Researcher: A glutamate on a target helix sits at the centre of this site, ringed by nanobody residues. The target is an HTH deoR-type domain-containing protein from Lactobacillales.

Target sequence: MAESRLFRILYLLLEKGSTTAPELARLFEVSVRTIYRDIERLSMAGIPLYSIPGKTGGIFLMKDFVLELIFFKLRK

Starting nanobody: QVQLQESGGGLVQAGGSLRLSCAASGRTSSISVMGWFRKAPGKEREFVAAILLREGKTYYADSVKGRFAFSRDNAKNTVYLQMNSLKPEDTAVYYCVAVSWSPADVSNDEVYAYWGQGTQVTVSS

Modelled complex:
Amino acid sequence: MAESRLFRILYLLLEKGSTTAPELARLFEVSVRTIYRDIERLSMAGIPLYSIPGKTGGIFLMKDFVLELIFFKLRK
Amino acid sequence: QVQLQESGGGLVQAGGSLRLSCAASGRTSSISVMGWFRKAPGKEREFVAAILLREGKTYYADSVKGRFAFSRDNAKNTVYLQMNSLKPEDTAVYYCVAVSWSPADVSNDEVYAYWGQGTQVTVSS
Repeated sequence: MAESRLFRILYLLLEKGSTTAPELARLFEVSVRTIYRDIERLSMAGIPLYSIPGKTGGIFLMKDFVLELIFFKLRK
Repeated sequence: QVQLQESGGGLVQAGGSLRLSCAASGRTSSISVMGWFRKAPGKEREFVAAILLREGKTYYADSVKGRFAFSRDNAKNTVYLQMNSLKPEDTAVYYCVAVSWSPADVSNDEVYAYWGQGTQVTVSS
């Protein structure tokens, strides 16, 4: 379940460009703290995430990120 | 994983100074933000300070601005918090924190994945 959630978060970021921790917590019915742990796991896996200063809640994926790692893992 | 070890706490008289250290080990090249929170008895945990490691930008809680200052030794993966003009109200356990991405609100304790064990600072009146 946690692995599936990590992939779904990444897909949301690839599709929409940004999301928020409260939005993800509501969507996946987990705590905001759980979402932040998920974000840390994605970041440690090399996914280039950041937030924009001055606006709360926005989590962004840096452009030029290669999608191939995600599709490779899913095809297995 | 990242491990954080604080040091430099102790007993000091009001008006005195201490320098806290936090040494990071493990996958330290991934760390984006390091900071400090503190917890005093009967009070909620509060933000003290943070530094964005790539940019070098620092943030301080209003209660410590002008008295506390960050510095770092990149060669040792260590950050320091110089605490001057200490007050009894600064008495707390100080926790070093870290995370590998850059949250918009560095004062939100929920964003930090890595926490040290804490070091006690006691300021006598």

How do they meet?

Modeller: That glutamate, Glu40, hydrogen-bonds to Ser100 and Tyr114 in the binder's CDR3 loop. The loop also reaches the target's helical Tyr36, Arg37 and Ser43, and a strand around Ser51. In CDR1, Arg27 and Ser30 rest against target Met44. Numbering is sequential, not an antibody scheme, and every residue from 100 upward is the binder's. All structures and outcomes here are computed, and none is experimentally confirmed.

Researcher: Would Asn108 to Asp compromise the binder's hold?

Modeller: Unlikely; the predicted hold stays about the same. Either residue only grazes target Tyr36, so the added charge probably has little to act on. The starting sequence remains the working design.

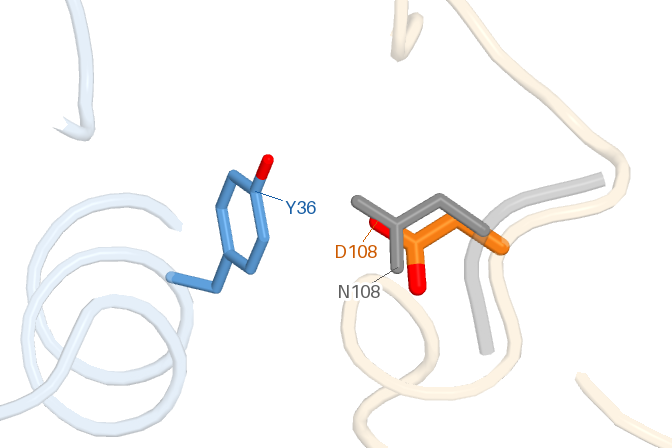
Asn108 to Asp beside target Tyr36, with the old side chain gray, the new one orange and the target's residues blue. These views use one predicted model apiece and draw its polar contacts as dashes; a bond that most other predictions lack is treated as absent in the text.

Researcher: Does Ser102 to Val make it bind better?

Modeller: Yes, predicted binding rises sharply, and this candidate becomes the working design. Serine pairs its backbone with that of target Ser51, whereas valine only brushes Tyr50 and Ser51. Valine's preference for extended backbones may suit a place beside a strand, but the contacts don't explain the gain.

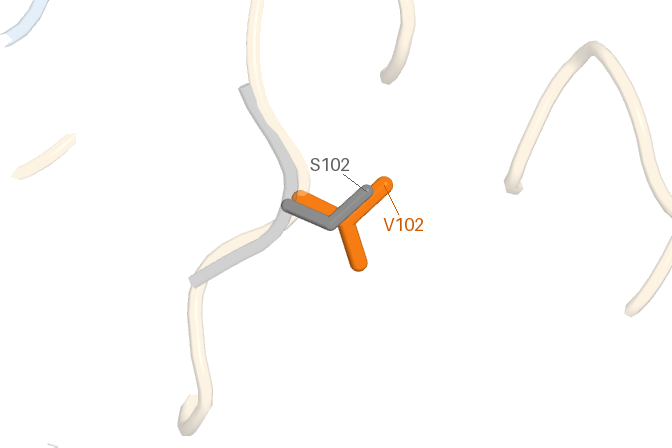
Ser102 to Val, with no target residue near enough to be drawn.

Researcher: Does Glu110 to Gln leave binding intact?

Modeller: No, it impairs predicted binding. Glutamine still lies against target Tyr36, but the binder's backbone at 110 to 112 loses its hydrogen bonds to target Arg37. The negative charge may help hold this stretch near the arginine.

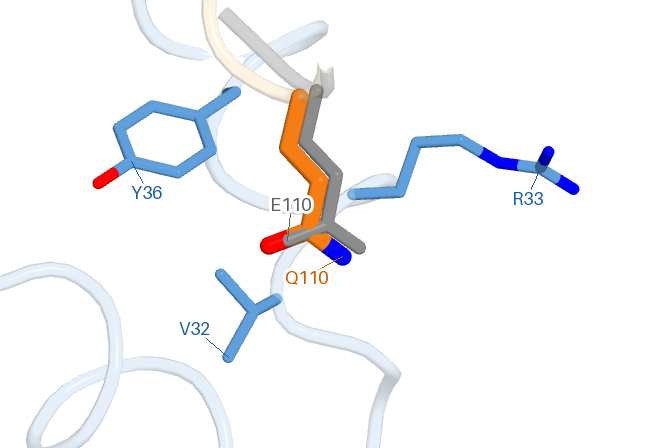
Glu110 to Gln, with target Val32, Arg33 and Tyr36.

Researcher: How is binding affected by Ala104 to Tyr?

Modeller: Negatively, in the prediction. Alanine skims the target from Ser51 to Gly54, and at Gly57, while tyrosine settles against Pro53 and Gly54. In this version of the binder's loop, the ring may be awkward to accommodate.

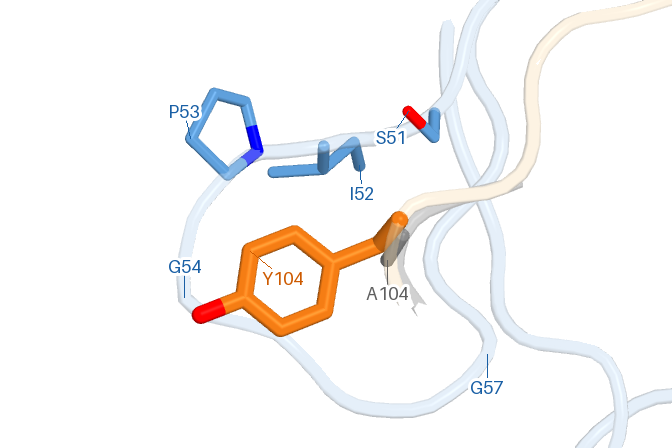
Ala104 to Tyr, with target Ser51, Ile52, Pro53, Gly54 and Gly57.

Researcher: Would Asn108 to Thr together with Ala113 to Ile weaken the hold?

Modeller: Yes, the hold is expected to weaken. Thr108 has no lasting contact, while Ile113 extends from target Glu40 to Tyr36 and Arg37, and the backbone bonds to Arg37 disappear. Crowding by isoleucine is plausible, but neither edit is isolated.

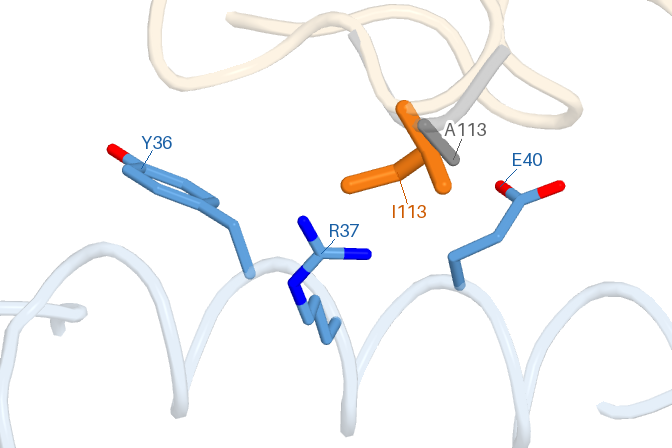
Ala113 to Ile, with target Tyr36, Arg37 and Glu40.

Researcher: Does Ser100 to Asn improve binding?

Modeller: No, predicted binding is far worse. Serine hydrogen-bonds to target Glu40 and Ser43 through its backbone and hydroxyl, and nestles against Met44. The candidate has no reliable placement, perhaps because the longer amide cannot fit that close network.

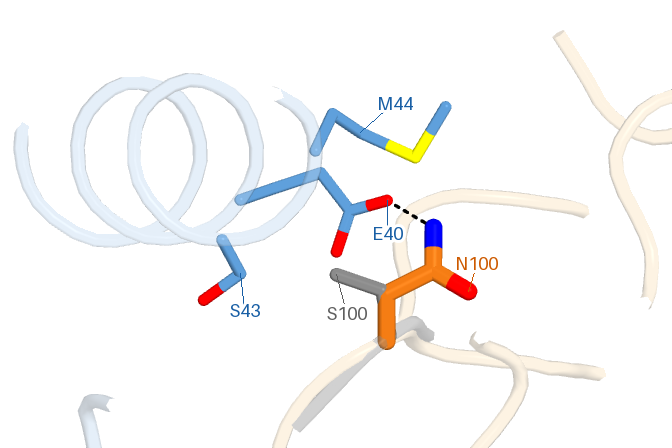
Ser100 to Asn, with target Glu40, Ser43 and Met44.

Researcher: Does binding survive Tyr112 to Trp with Tyr114 to Gly?

Modeller: It is predicted to suffer badly, and the binding arrangement becomes uncertain. Beforehand, the Tyr112 backbone bonds to target Arg37, while Tyr114 presses against Glu40 and hydrogen-bonds to it. Glycine removes that ring and hydroxyl, but the bulkier tryptophan could also be responsible.

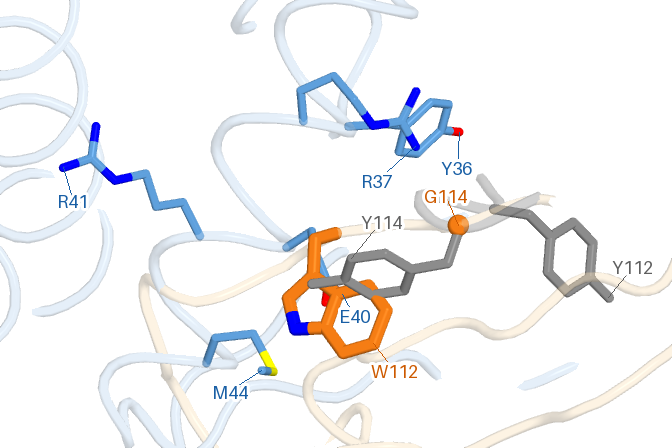
Tyr112 to Trp and Tyr114 to Gly, laid onto the earlier pose near target Arg37, Glu40 and Met44.

Researcher: What does Pro103 to Arg do to binding?

Modeller: It greatly weakens it in the model. Proline only grazes target Ser51, whereas arginine forms a backbone pairing with it. Trp101 shifts from target Ser43 toward Tyr50, Ser51 and Ile59, and Glu110 and Val111 lose their bonds to Arg37. The long, charged side chain may be unsuitable, though these mixed changes don't establish why.

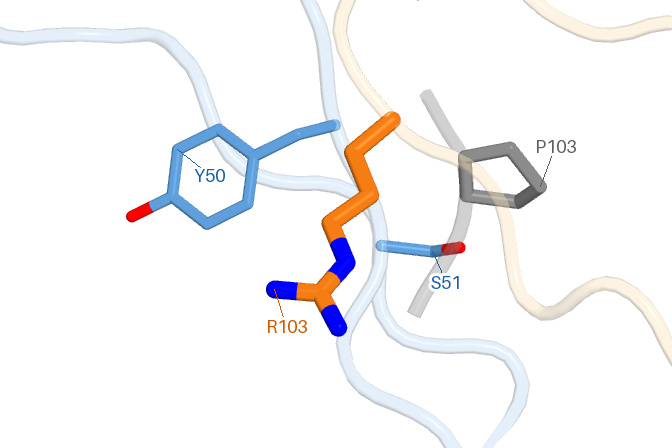
Pro103 to Arg near target Tyr50 and Ser51, with the old binder laid onto the new pose.

Researcher: Would Tyr112 to Met loosen the binder's grip?

Modeller: Yes, the predicted grip is far weaker, with no dependable pose. Tyr112 bonds to target Arg37 through its backbone, which methionine could also offer, so I infer that the ring helps shape the loop.

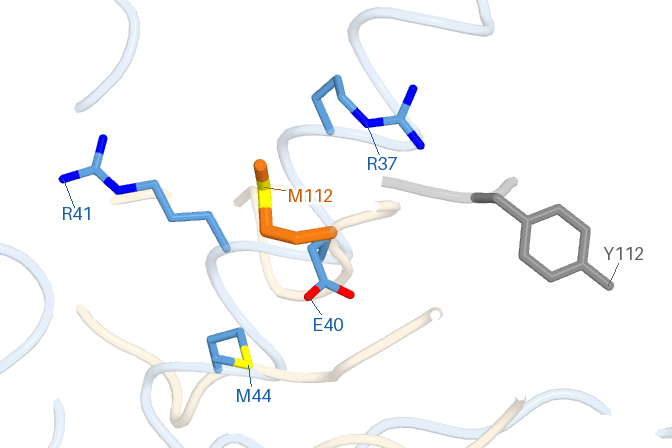
Tyr112 to Met, laid onto the earlier pose near target Arg37, Glu40, Arg41 and Met44.

Researcher: Is binding any better with Pro103 to Ser?

Modeller: Yes, predicted binding goes up, and the edit joins the working design. Serine supplies a backbone NH and a hydroxyl, which proline lacks, and it hydrogen-bonds to target Ser51 through backbone and side chain. Trp101 gains packing against target Leu49, Tyr50 and Ser51. These gains apparently outweigh Ser30 leaving Met44, and Glu110 and Val111 releasing Arg37.

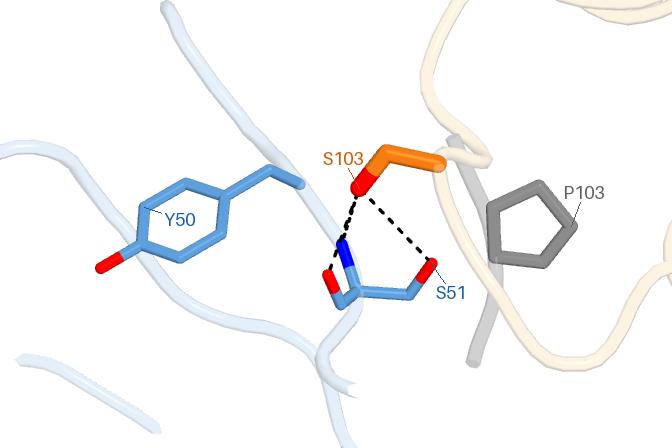
Pro103 to Ser near target Tyr50 and Ser51, with the old binder laid onto the new pose.

Researcher: Does Trp101 to Phe leave binding intact?

Modeller: Yes, predicted binding is essentially untouched. The smaller ring keeps target Tyr36, Ile39, Ser43 and Leu49, gives up Tyr50, Ser51 and Ile59, and adds Glu40, while its backbone bonds to Ser43. Bonding to Ser51 passes from Ser103 and Ala104 to Val102. The exchanges seem to cancel, and the working design keeps tryptophan.

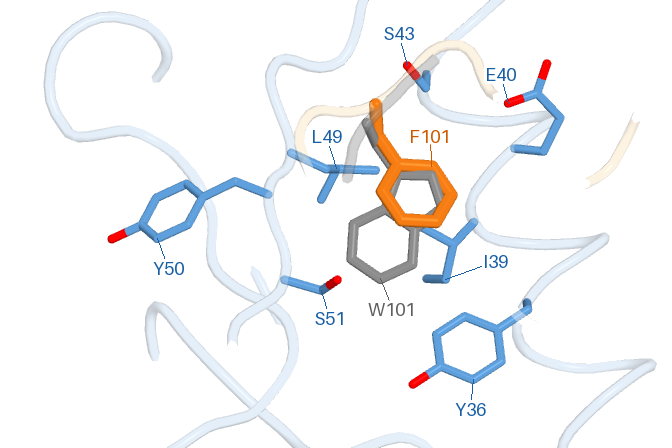
Trp101 to Phe, with target residues including Tyr36, Ile39, Ser43 and Leu49.

Researcher: How does binding respond to Val111 to Ile?

Modeller: Very poorly, according to the prediction. Either side chain lies against target Tyr36, but Ser103 loses its bonds to Ser51 and Trp101 leaves Ile59, while Val102 gains strand contacts. The extra bulk may displace the loop. Similar shifts accompany Phe101 harmlessly, however, so they don't explain so large a drop.

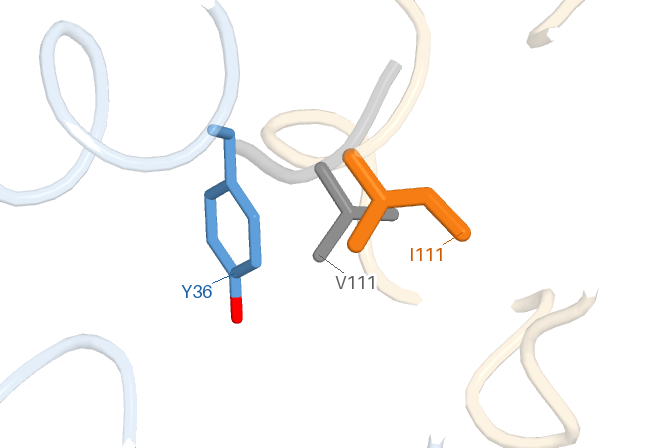
Val111 to Ile, with target Tyr36.

Researcher: Would Ser100 to Asn plus Tyr114 to Ser compromise the hold?

Modeller: Yes, the modelled hold weakens severely, and the binder cannot be placed with confidence. Both original residues hydrogen-bond to target Glu40. Asn100 alone is very damaging in the earlier working design, so this says little about Ser114.

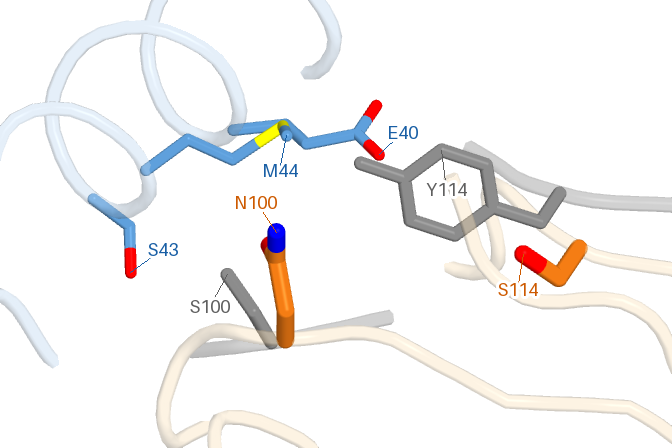
Ser100 to Asn and Tyr114 to Ser, with target Glu40, Ser43 and Met44.

Researcher: Does Glu110 to Pro strengthen binding?

Modeller: No, it is expected to bind far worse. Glutamate rests against target Tyr36, while the proline candidate has no trustworthy pose. Proline removes the charge and restricts the backbone, and either could upset this stretch.

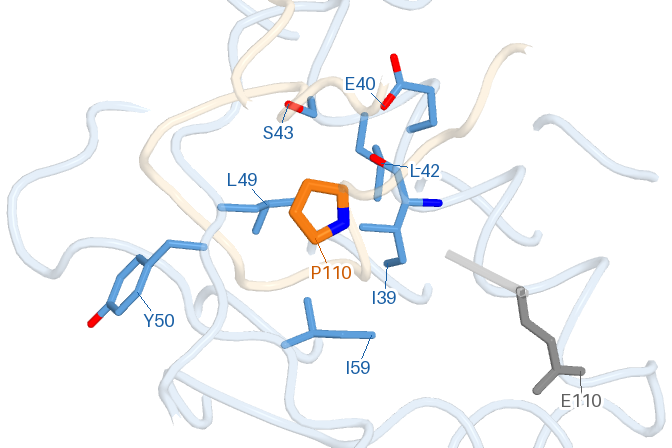
Glu110 to Pro, laid onto the earlier pose, with target residues including Ile39, Glu40, Ser43 and Leu49.

Researcher: Is binding preserved with Ser103 to Thr?

Modeller: No, computed binding declines. Threonine still hydrogen-bonds to target Ser51, but without serine's backbone-mediated bonds. Trp101 loses its Ser51 contact, although Val102 pairs with that residue and Ser30 returns to Met44. The added methyl may alter how the loop meets the strand.

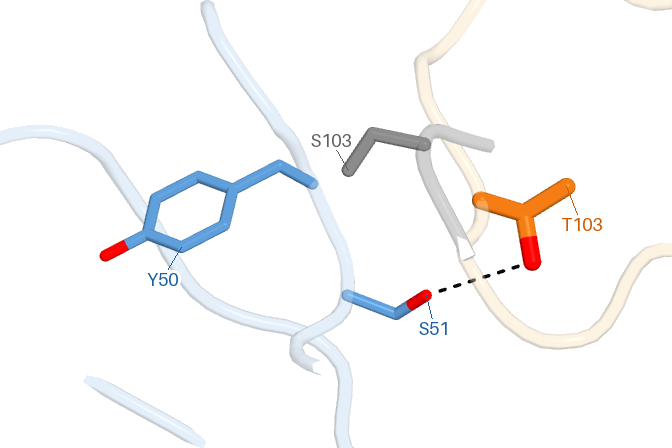
Ser103 to Thr, with target Tyr50 and Ser51.

Researcher: How is binding affected by Ser100 to His with Ser103 to Leu?

Modeller: Predicted binding falls steeply, and no clear arrangement emerges. Ser100 bonds to the target's helix and Ser103 to its strand. Each gives way to a larger side chain with no hydroxyl, so either edit could account for the loss.

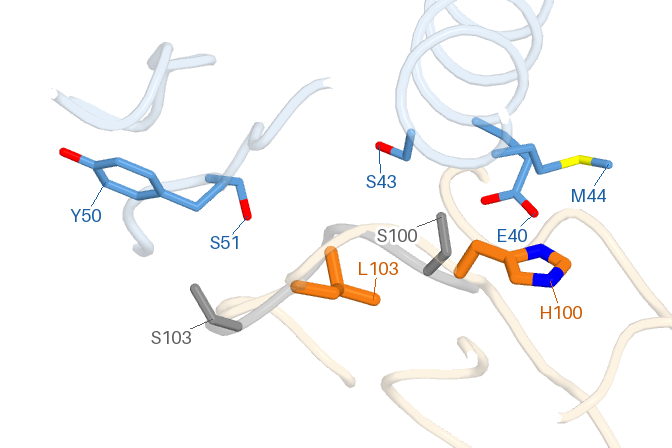
Ser100 to His and Ser103 to Leu, with target Glu40, Ser43, Met44, Tyr50 and Ser51.

Researcher: Would Asp105 to Tyr weaken the hold?

Modeller: Yes, the predicted hold is much weaker, and the pose is unresolved. Aspartate only brushes target Thr56, so its contacts don't explain this. It may support the loop's own shape.

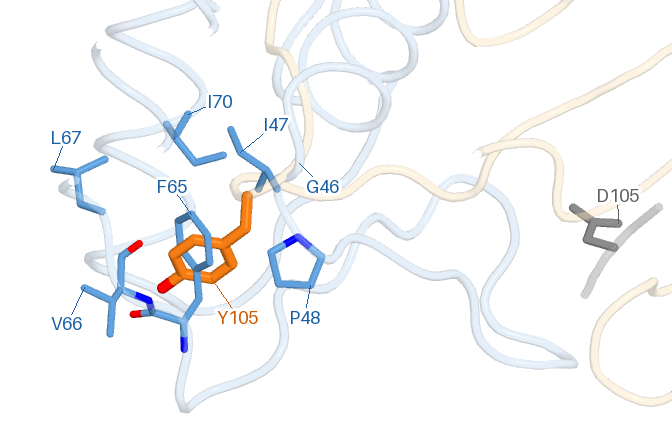
Asp105 to Tyr, laid onto the earlier pose, with target residues including Ile47, Pro48, Phe65 and Leu67.

Researcher: Does Trp101 to Phe together with Ala104 to Tyr make it bind better?

Modeller: Yes, predicted binding improves, and both edits enter the working design. Ala104 lies against target Ile52 and Pro53 and bonds to Ser51. Tyr104 keeps Ile52 and pairs backbone to backbone with Ser51, as Val102 now does, while Ser103 gives up its earlier bonding pattern. Phe101 covers a tighter patch than tryptophan, at target Ile39, Glu40, Ser43 and Leu49.

Phe101 alone is neutral in the same background, so tyrosine appears to contribute here, despite hurting alongside Trp101 and Pro103. Whether it needs Phe101, Ser103 or both is unsettled.

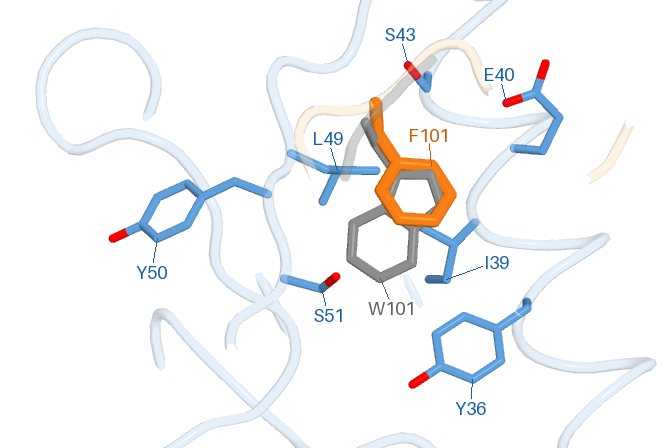
Trp101 to Phe, with target residues including Ile39, Glu40, Ser43 and Leu49.

Researcher: Which design comes out best overall?

Modeller: That candidate, which carries Phe101, Val102, Ser103 and Tyr104. It is predicted to bind far better than the start, and its modelled interface is confident.

Final sequence: QVQLQESGGGLVQAGGSLRLSCAASGRTSSISVMGWFRKAPGKEREFVAAILLREGKTYYADSVKGRFAFSRDNAKNTVYLQMNSLKPEDTAVYYCVAVSFVSYDVSNDEVYAYWGQGTQVTVSS

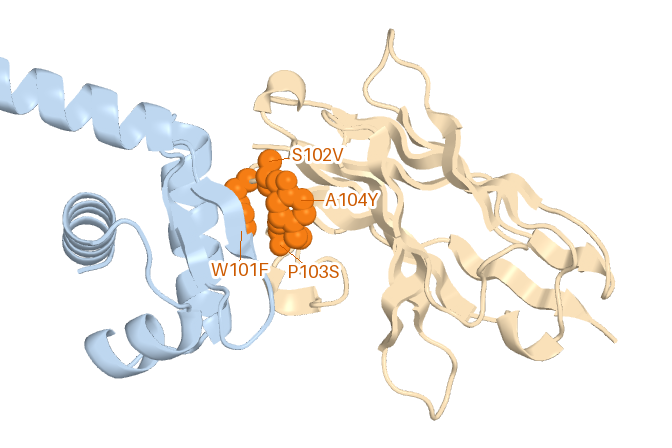
The whole final complex, with the target pale blue, the binder pale orange and the side chains that differ from the start as orange spheres.

Researcher: What does this target want from a binder?

Modeller: The predictions favor a CDR3 that holds helix and strand together. At the helix, they favor a small hydroxyl side chain at binder position 100 for target Glu40 and Ser43, an aromatic ring at 101 against Ile39 and Leu49, and tyrosine at 114 for Glu40. Acidic Glu110 and compact Val111 cover target Tyr36 and, with Tyr112, present their backbones to Arg37. Arg27 and Ser30 cover target Met44.

Along the target's strand, they favor valine at 102 against Tyr50, a small polar serine at 103, and tyrosine at 104 against Ile52, all hydrogen-bonding to Ser51. That tyrosine is favored only in the candidate that also has Phe101 and Ser103.

They disfavor a larger residue at 100, arginine or threonine at 103, tyrosine at 105, glutamine or proline at 110, isoleucine at 111 and methionine at 112. Even a side chain with little target contact can be costly to replace, probably because it shapes the loop.